User: A lone arginine stands among the many nonpolar residues of a site on a BlaI/MecI/CopY family transcriptional regulator from Verrucomicrobiae.

The target is: MAGKPASSLTDNEWFLMNIVWELKRCAARDACKLAEERHGWAASTTKTYLSRLVEKGRLKATRIGNSFLYEPKSSLGASLREAADQLLEKMPGAFGGPLLAYMIGKTPLGADDVAALRKVLEEAEDDPDDGGGRP

The starting 75-residue minibinder is: SSLKKIKQALLDAASDKIFLAMNAFREYQRRIAAGGLDSKEDRKESERLLEKAAKNLFQAMKLLDKAEELEKKMQ

Here is the predicted structure of the unmutated complex.
């Protein structure tokens, strides 16, 4: 029975999670409005995805009168880190260590090398934390 | 405050990068599964898709690291 890993999101489920993360806590109509604006979904489609995400344990639904309020069960940052880790795992698992080396510049890297590269890339890229907002 | 807005922007950008990486990798998987696309041009396109996935994933991880650093400063 226990053969299927849970928690993999389809593209459309990912789109809806991003809407709920943005709203933080929302009625179905609020999610439906944004989903229609951004993705062209009918309200019935969006409500089906909300129900699926509750069933998958990604959203909590709370009944308030005749409506439901939806909120994420996990923080946005934690969910993004998990998704990144799962994607990285799939890449090496499909092709092994050579794929990872290709991804990081076609050289074999140890854990220390990966950490050093990450630090250098952080400093070399645009730094939103440069402290100086423009006046 | 402005630090909260910057942190949110970092997370939103990371989300976009992760989605782009997932799409590029899924497209790569589709091309590999299609079989008889074993020309030099097909190999170059497959490499491009893997590089796109890796670049976006790396950028997402960097953005997440910065969002976490910013959160520590807010405490």

How do they meet?

Expert: All structures and binding effects here come from computation, not experiment. Two binder helices lie against target residues including L80, L87 and M91. Binder D65 and E68 form salt bridges with that arginine, R81, and binder S15 hydrogen bonds to target N18. This design is the baseline until a mutant improves on it.

User: What do E47F and L64P do in helix 2?

Expert: Predicted affinity is far lower. Binder E47 has no steady contact, whereas L64 rests on target L80 and R81. The mutant cannot be placed reliably. Proline may disrupt the helix, though the two mutations are not separated.

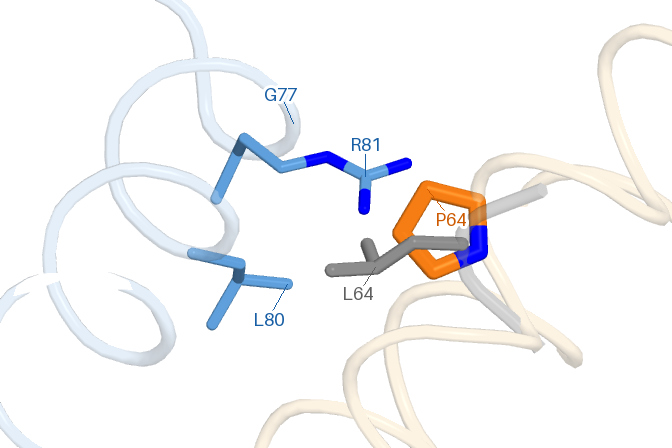
L64P overlaid on the earlier pose near target G77, L80 and R81, with the old side chain gray, the new one orange and target residues blue. Dashes in these pictures mark polar contacts in a single prediction; only those that persist from model to model count as bonds in the text.

User: And L50F, on the same helix?

Expert: Predicted affinity is about the same. Phenylalanine reaches target M91, P92 and F95, where leucine has no lasting contact, but this brings no evident gain and is not kept.

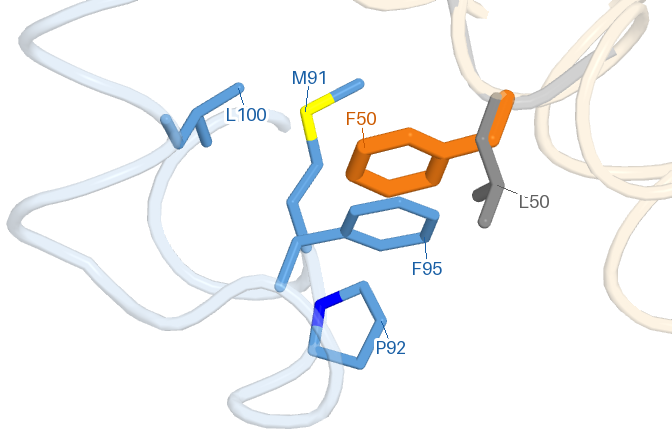
L50F beside target M91, P92, F95 and L100.

User: What about F25A in helix 1?

Expert: The mutant has lower predicted affinity. Phenylalanine lies against target L87, K90 and M91, while alanine only grazes M91 and F95. A methyl group probably covers too little of this largely nonpolar patch.

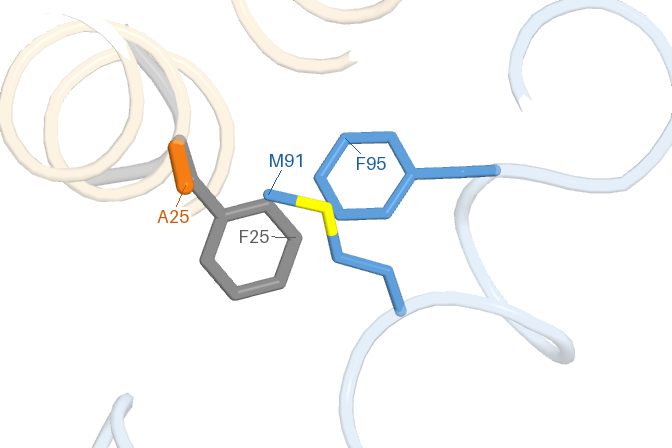
F25A with target M91 and F95.

User: How does L10A, earlier in that helix, fare?

Expert: It leaves predicted affinity essentially unchanged. Leucine has no steady partner here and alanine just brushes target L117, so there seems little to lose.

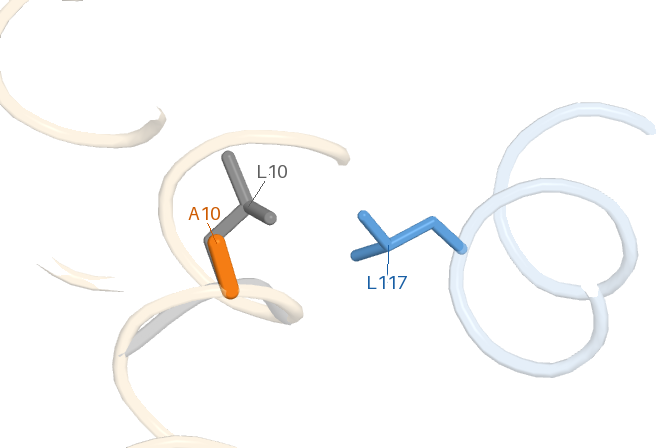
L10A near target L117.

User: And K5R, near the start of helix 1?

Expert: Predicted affinity holds level. The positive charge is preserved, and neither side chain engages the target steadily. The starting design remains the baseline.

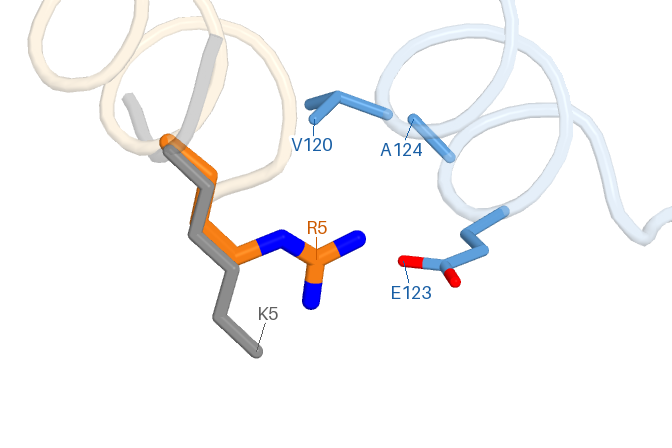
K5R with target V120, E123 and A124.

User: What does S15Q do in helix 1?

Expert: Predicted affinity is far higher, and this mutant becomes the baseline. Both side chains hydrogen bond to target N18 and touch L80, while binder F19 loses contact with target F15. The longer glutamine may reach N18 with better geometry, but the contacts alone do not explain so large a gain.

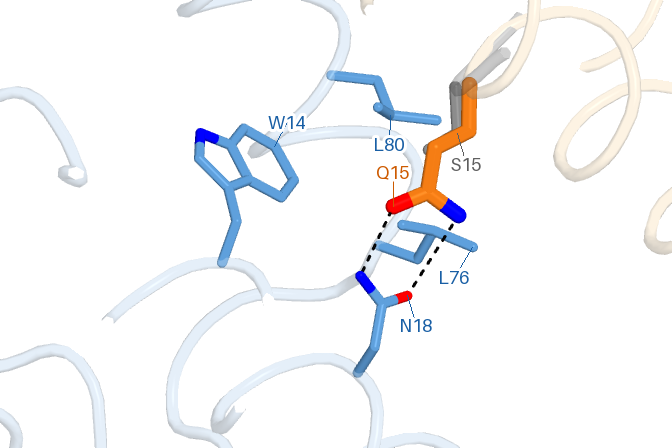
S15Q among target W14, N18, L76 and L80.

User: What about L64A with E68K in helix 2?

Expert: Together they give far lower predicted affinity. Alanine gives up leucine's contact with target L80 and R81. Lysine puts a positive charge beside R81 in place of a salt bridge, and binder D65 loses its bridge too. Lost packing and repulsion could both contribute.

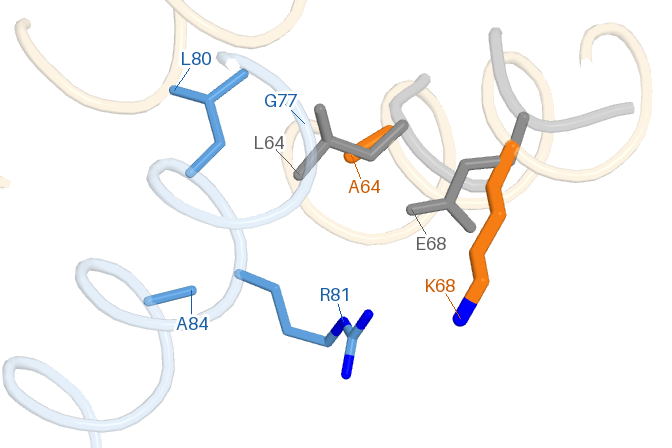
L64A and E68K facing target G77, L80, R81 and A84.

User: And E68P alone?

Expert: Predicted affinity is lower. Proline only skims target R81, so the salt bridge disappears, although binder L64 gains a backbone hydrogen bond to R81. The cost may reflect the missing charge, strain in the helix, or both.

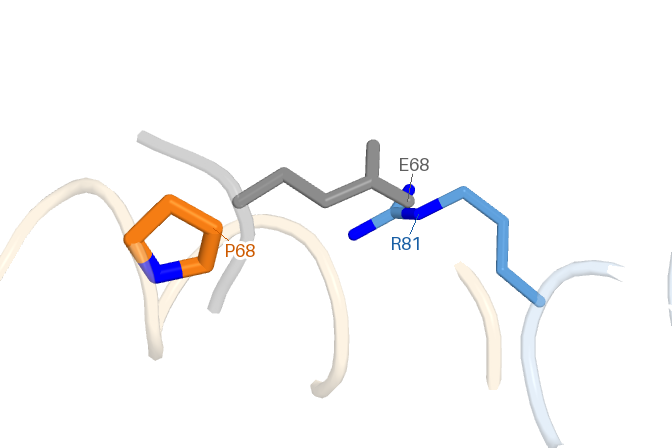
E68P beside target R81.

User: How do L11F and Q15Y fare in helix 1?

Expert: This pair lowers predicted affinity. Phenylalanine sits more fully on target L76, G77 and L80 than leucine does. Tyrosine keeps the hydrogen bond to target N18 and the contact with L80, and adds W14. These richer contacts do not explain the decline, and neither mutation can be singled out.

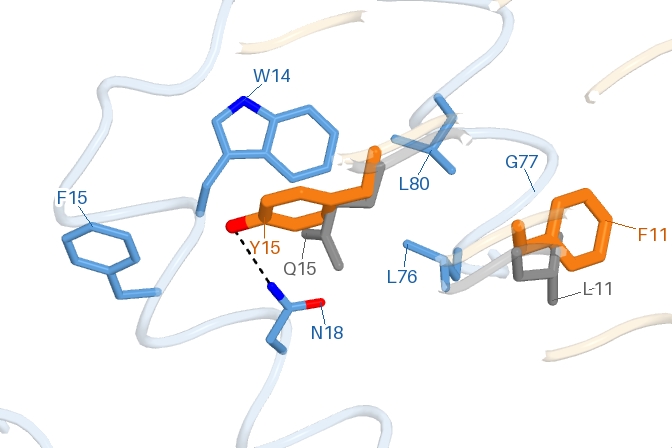
Q15Y and L11F with target W14, F15, N18, L76, G77 and L80.

User: What about Q15G with A53W, one in each helix?

Expert: The predicted affinity is much lower. Glycine loses the hydrogen bond to target N18 and most contact with L80, and may weaken the helix. Tryptophan presses on target M91, which alanine hardly reaches, but binder F25 loses its own M91 contact. Either mutation could be responsible.

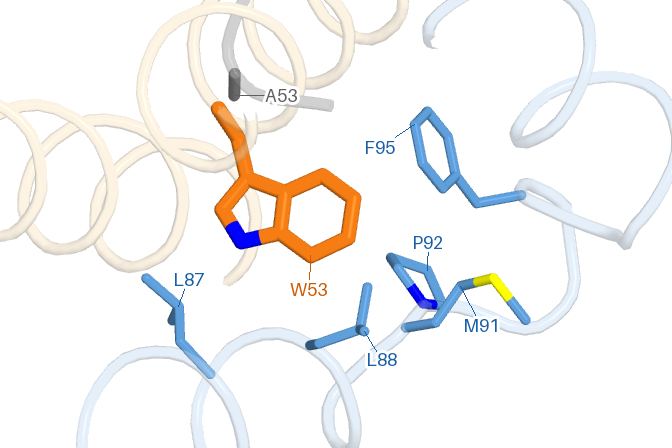
A53W near target L87, L88, M91, P92 and F95.

User: And S1A at the N-terminus, with D12T in helix 1?

Expert: There is no real change in predicted affinity. Neither position holds a target contact before or after, though binder K55 now meets target T107. The baseline still carries only S15Q.

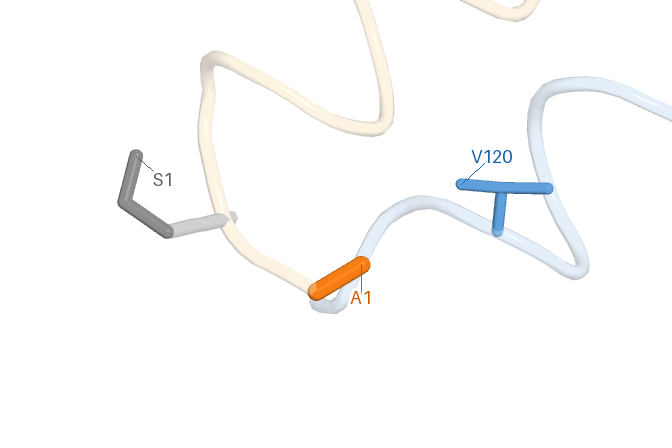
S1A with target V120.

User: What does A14V do in helix 1?

Expert: Predicted affinity stays about where it is. Valine settles against target L80, which alanine only brushes, and binder L11 also closes on L80. Extra packing here apparently adds little.

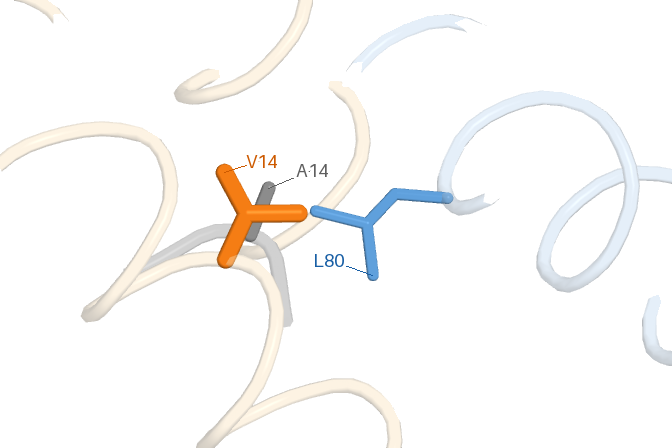
A14V beside target L80.

User: How about Y28W in helix 1 and Q59N in helix 2?

Expert: The mutant roughly matches the baseline in predicted affinity. Tryptophan loses tyrosine's contact with target P92, suggesting that it is dispensable here, and binder position 59 has no steady partner either way.

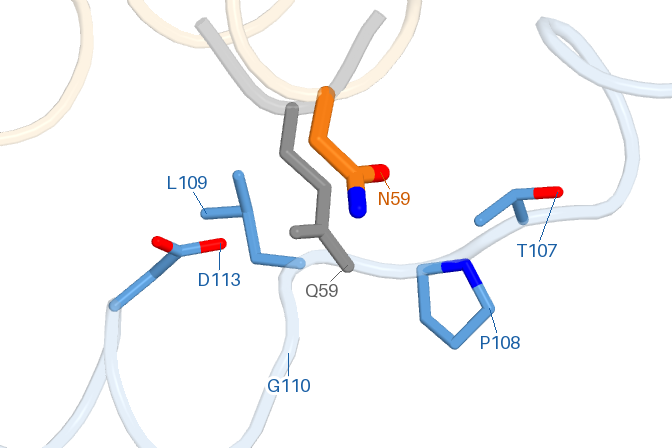
Q59N with target T107, P108, L109, G110 and D113.

User: And K17E with F25Y, both in helix 1?

Expert: Predicted affinity is similar, so neither is kept. Binder position 17 has no stable contact with either charge. The pose shifts, but tyrosine retains phenylalanine's contacts with target L87, K90 and M91 and adds a hydrogen bond to the K90 backbone. Either ring seems to suit this patch.

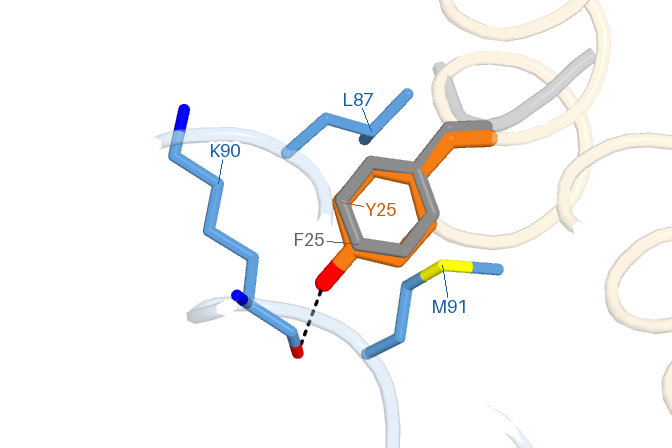
F25Y against target L87, K90 and M91.

User: What about Q15S together with M61L in helix 2?

Expert: Predicted affinity ends up far lower. Serine still touches target L80 but here lacks the hydrogen bond to N18. Leucine meets target A84 and Y102, whereas methionine rests on L88. Undoing S15Q plausibly accounts for much of the loss, though M61L may contribute.

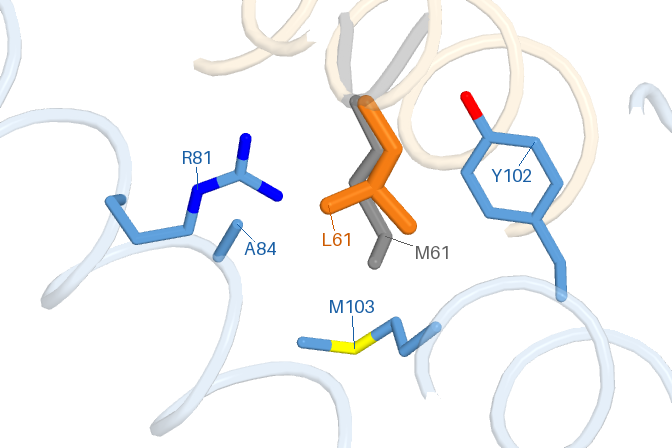
M61L near target R81, A84, Y102 and M103.

User: How does A13I in helix 1 fare with M61Y?

Expert: Predicted affinity is higher, and both mutations join the baseline. Isoleucine reaches target D113 and L117, where alanine has no steady contact. Tyrosine keeps methionine's contact with target L88 and adds A84, L100 and I104, while hydrogen bonding to D85 and the backbone of A84 and D85. A ring with a polar tip seems suited to this mixed surface. Binder F58 also gains target F95 and L100, and binder Q59 gains target L109. The credit cannot be divided between the mutations.

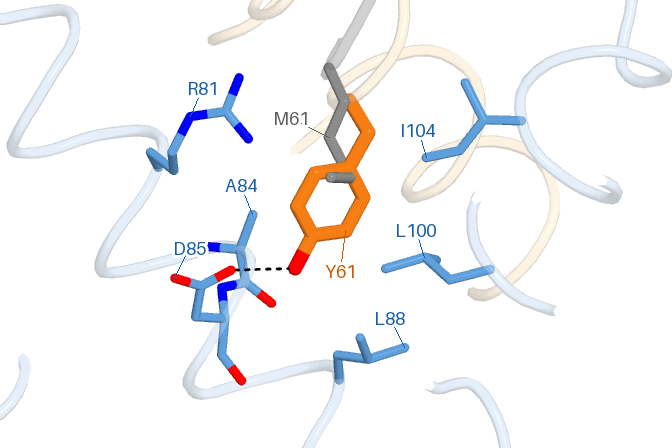
M61Y among target R81, A84, D85, L88, L100 and I104.

User: What do K17H and M22V do in helix 1?

Expert: They lower predicted affinity. In this baseline, binder K17 forms a salt bridge with target D113; histidine, usually neutral, offers a hydrogen bond and packing instead. Binder position 22 only grazes target L87 either way. Binder F58 loses target F95 and T107, and binder K62 loses target L109, so the missing bridge is just one possible cause.

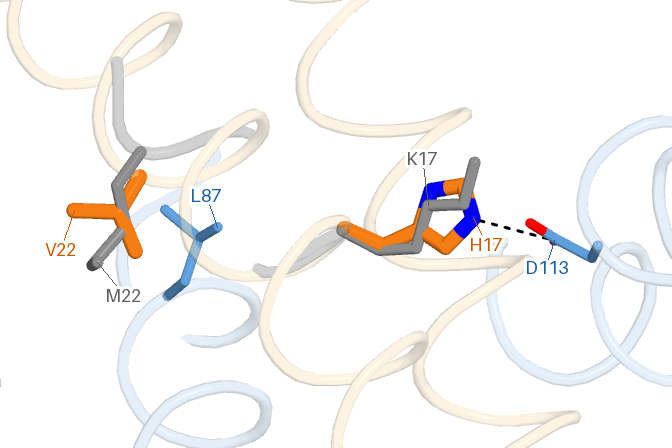
K17H and M22V with target L87 and D113.

User: And F25S in the same helix?

Expert: Predicted affinity is lower than the baseline's. Serine scarcely reaches target L87, giving up the ring's coverage of L87, K90 and M91, and several contacts elsewhere rearrange. As with alanine, the side chain is probably too small for the patch.

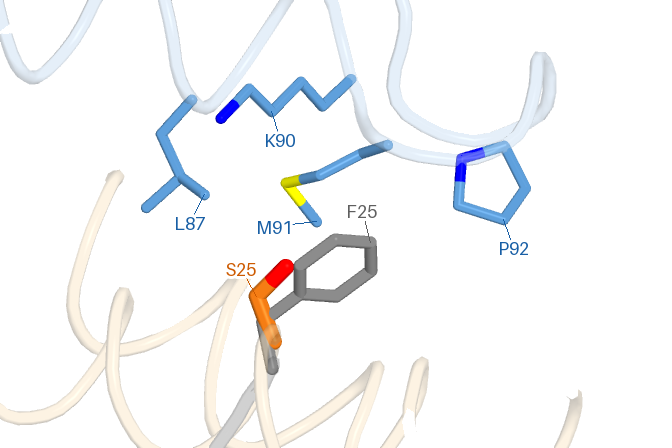
F25S near target L87, K90, M91 and P92.

User: Which design is best overall?

Expert: The one carrying A13I, S15Q and M61Y. Its predicted affinity is far higher than the starting design's, and its interface is modelled with confidence.

Its sequence is: SSLKKIKQALLDIAQDKIFLAMNAFREYQRRIAAGGLDSKEDRKESERLLEKAAKNLFQAYKLLDKAEELEKKMQ

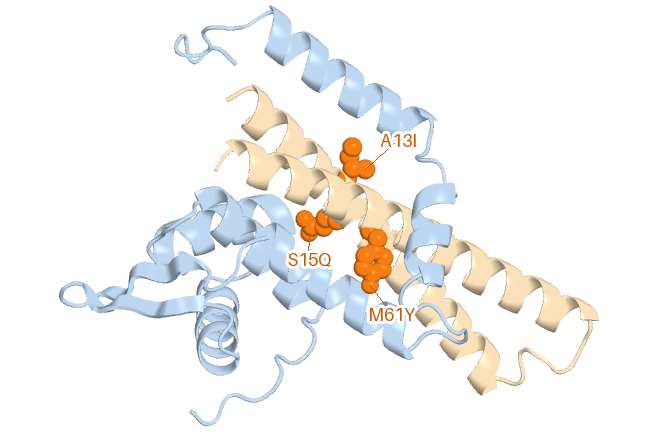
The whole final complex, with the target pale blue, the binder pale orange and the side chains changed by A13I, S15Q and M61Y as orange spheres.

User: So what does this target want from a binder?

Expert: The predictions favor glutamine at binder position 15, facing target N18 and L80, and an aromatic ring at 25, covering target L87, K90 and M91. Around target R81, they favor keeping binder L64 and the acidic D65 and E68. They also favor binder I13 and Y61 as a pair, the first reaching target L117 and the second combining packing with hydrogen bonds near target D85. In that setting, a positive charge at binder 17 appears to suit target D113. Binder L57 and F58 supply further nonpolar contact, though no mutant tests them.

The predictions argue against small side chains at binder 25, proline at 64 or 68, positive charge beside target R81, and replacing binder Q15, although some of that evidence comes from paired mutations. Added bulk that simply touches more of the target, as at binder 14 or 50, leaves predicted affinity about the same.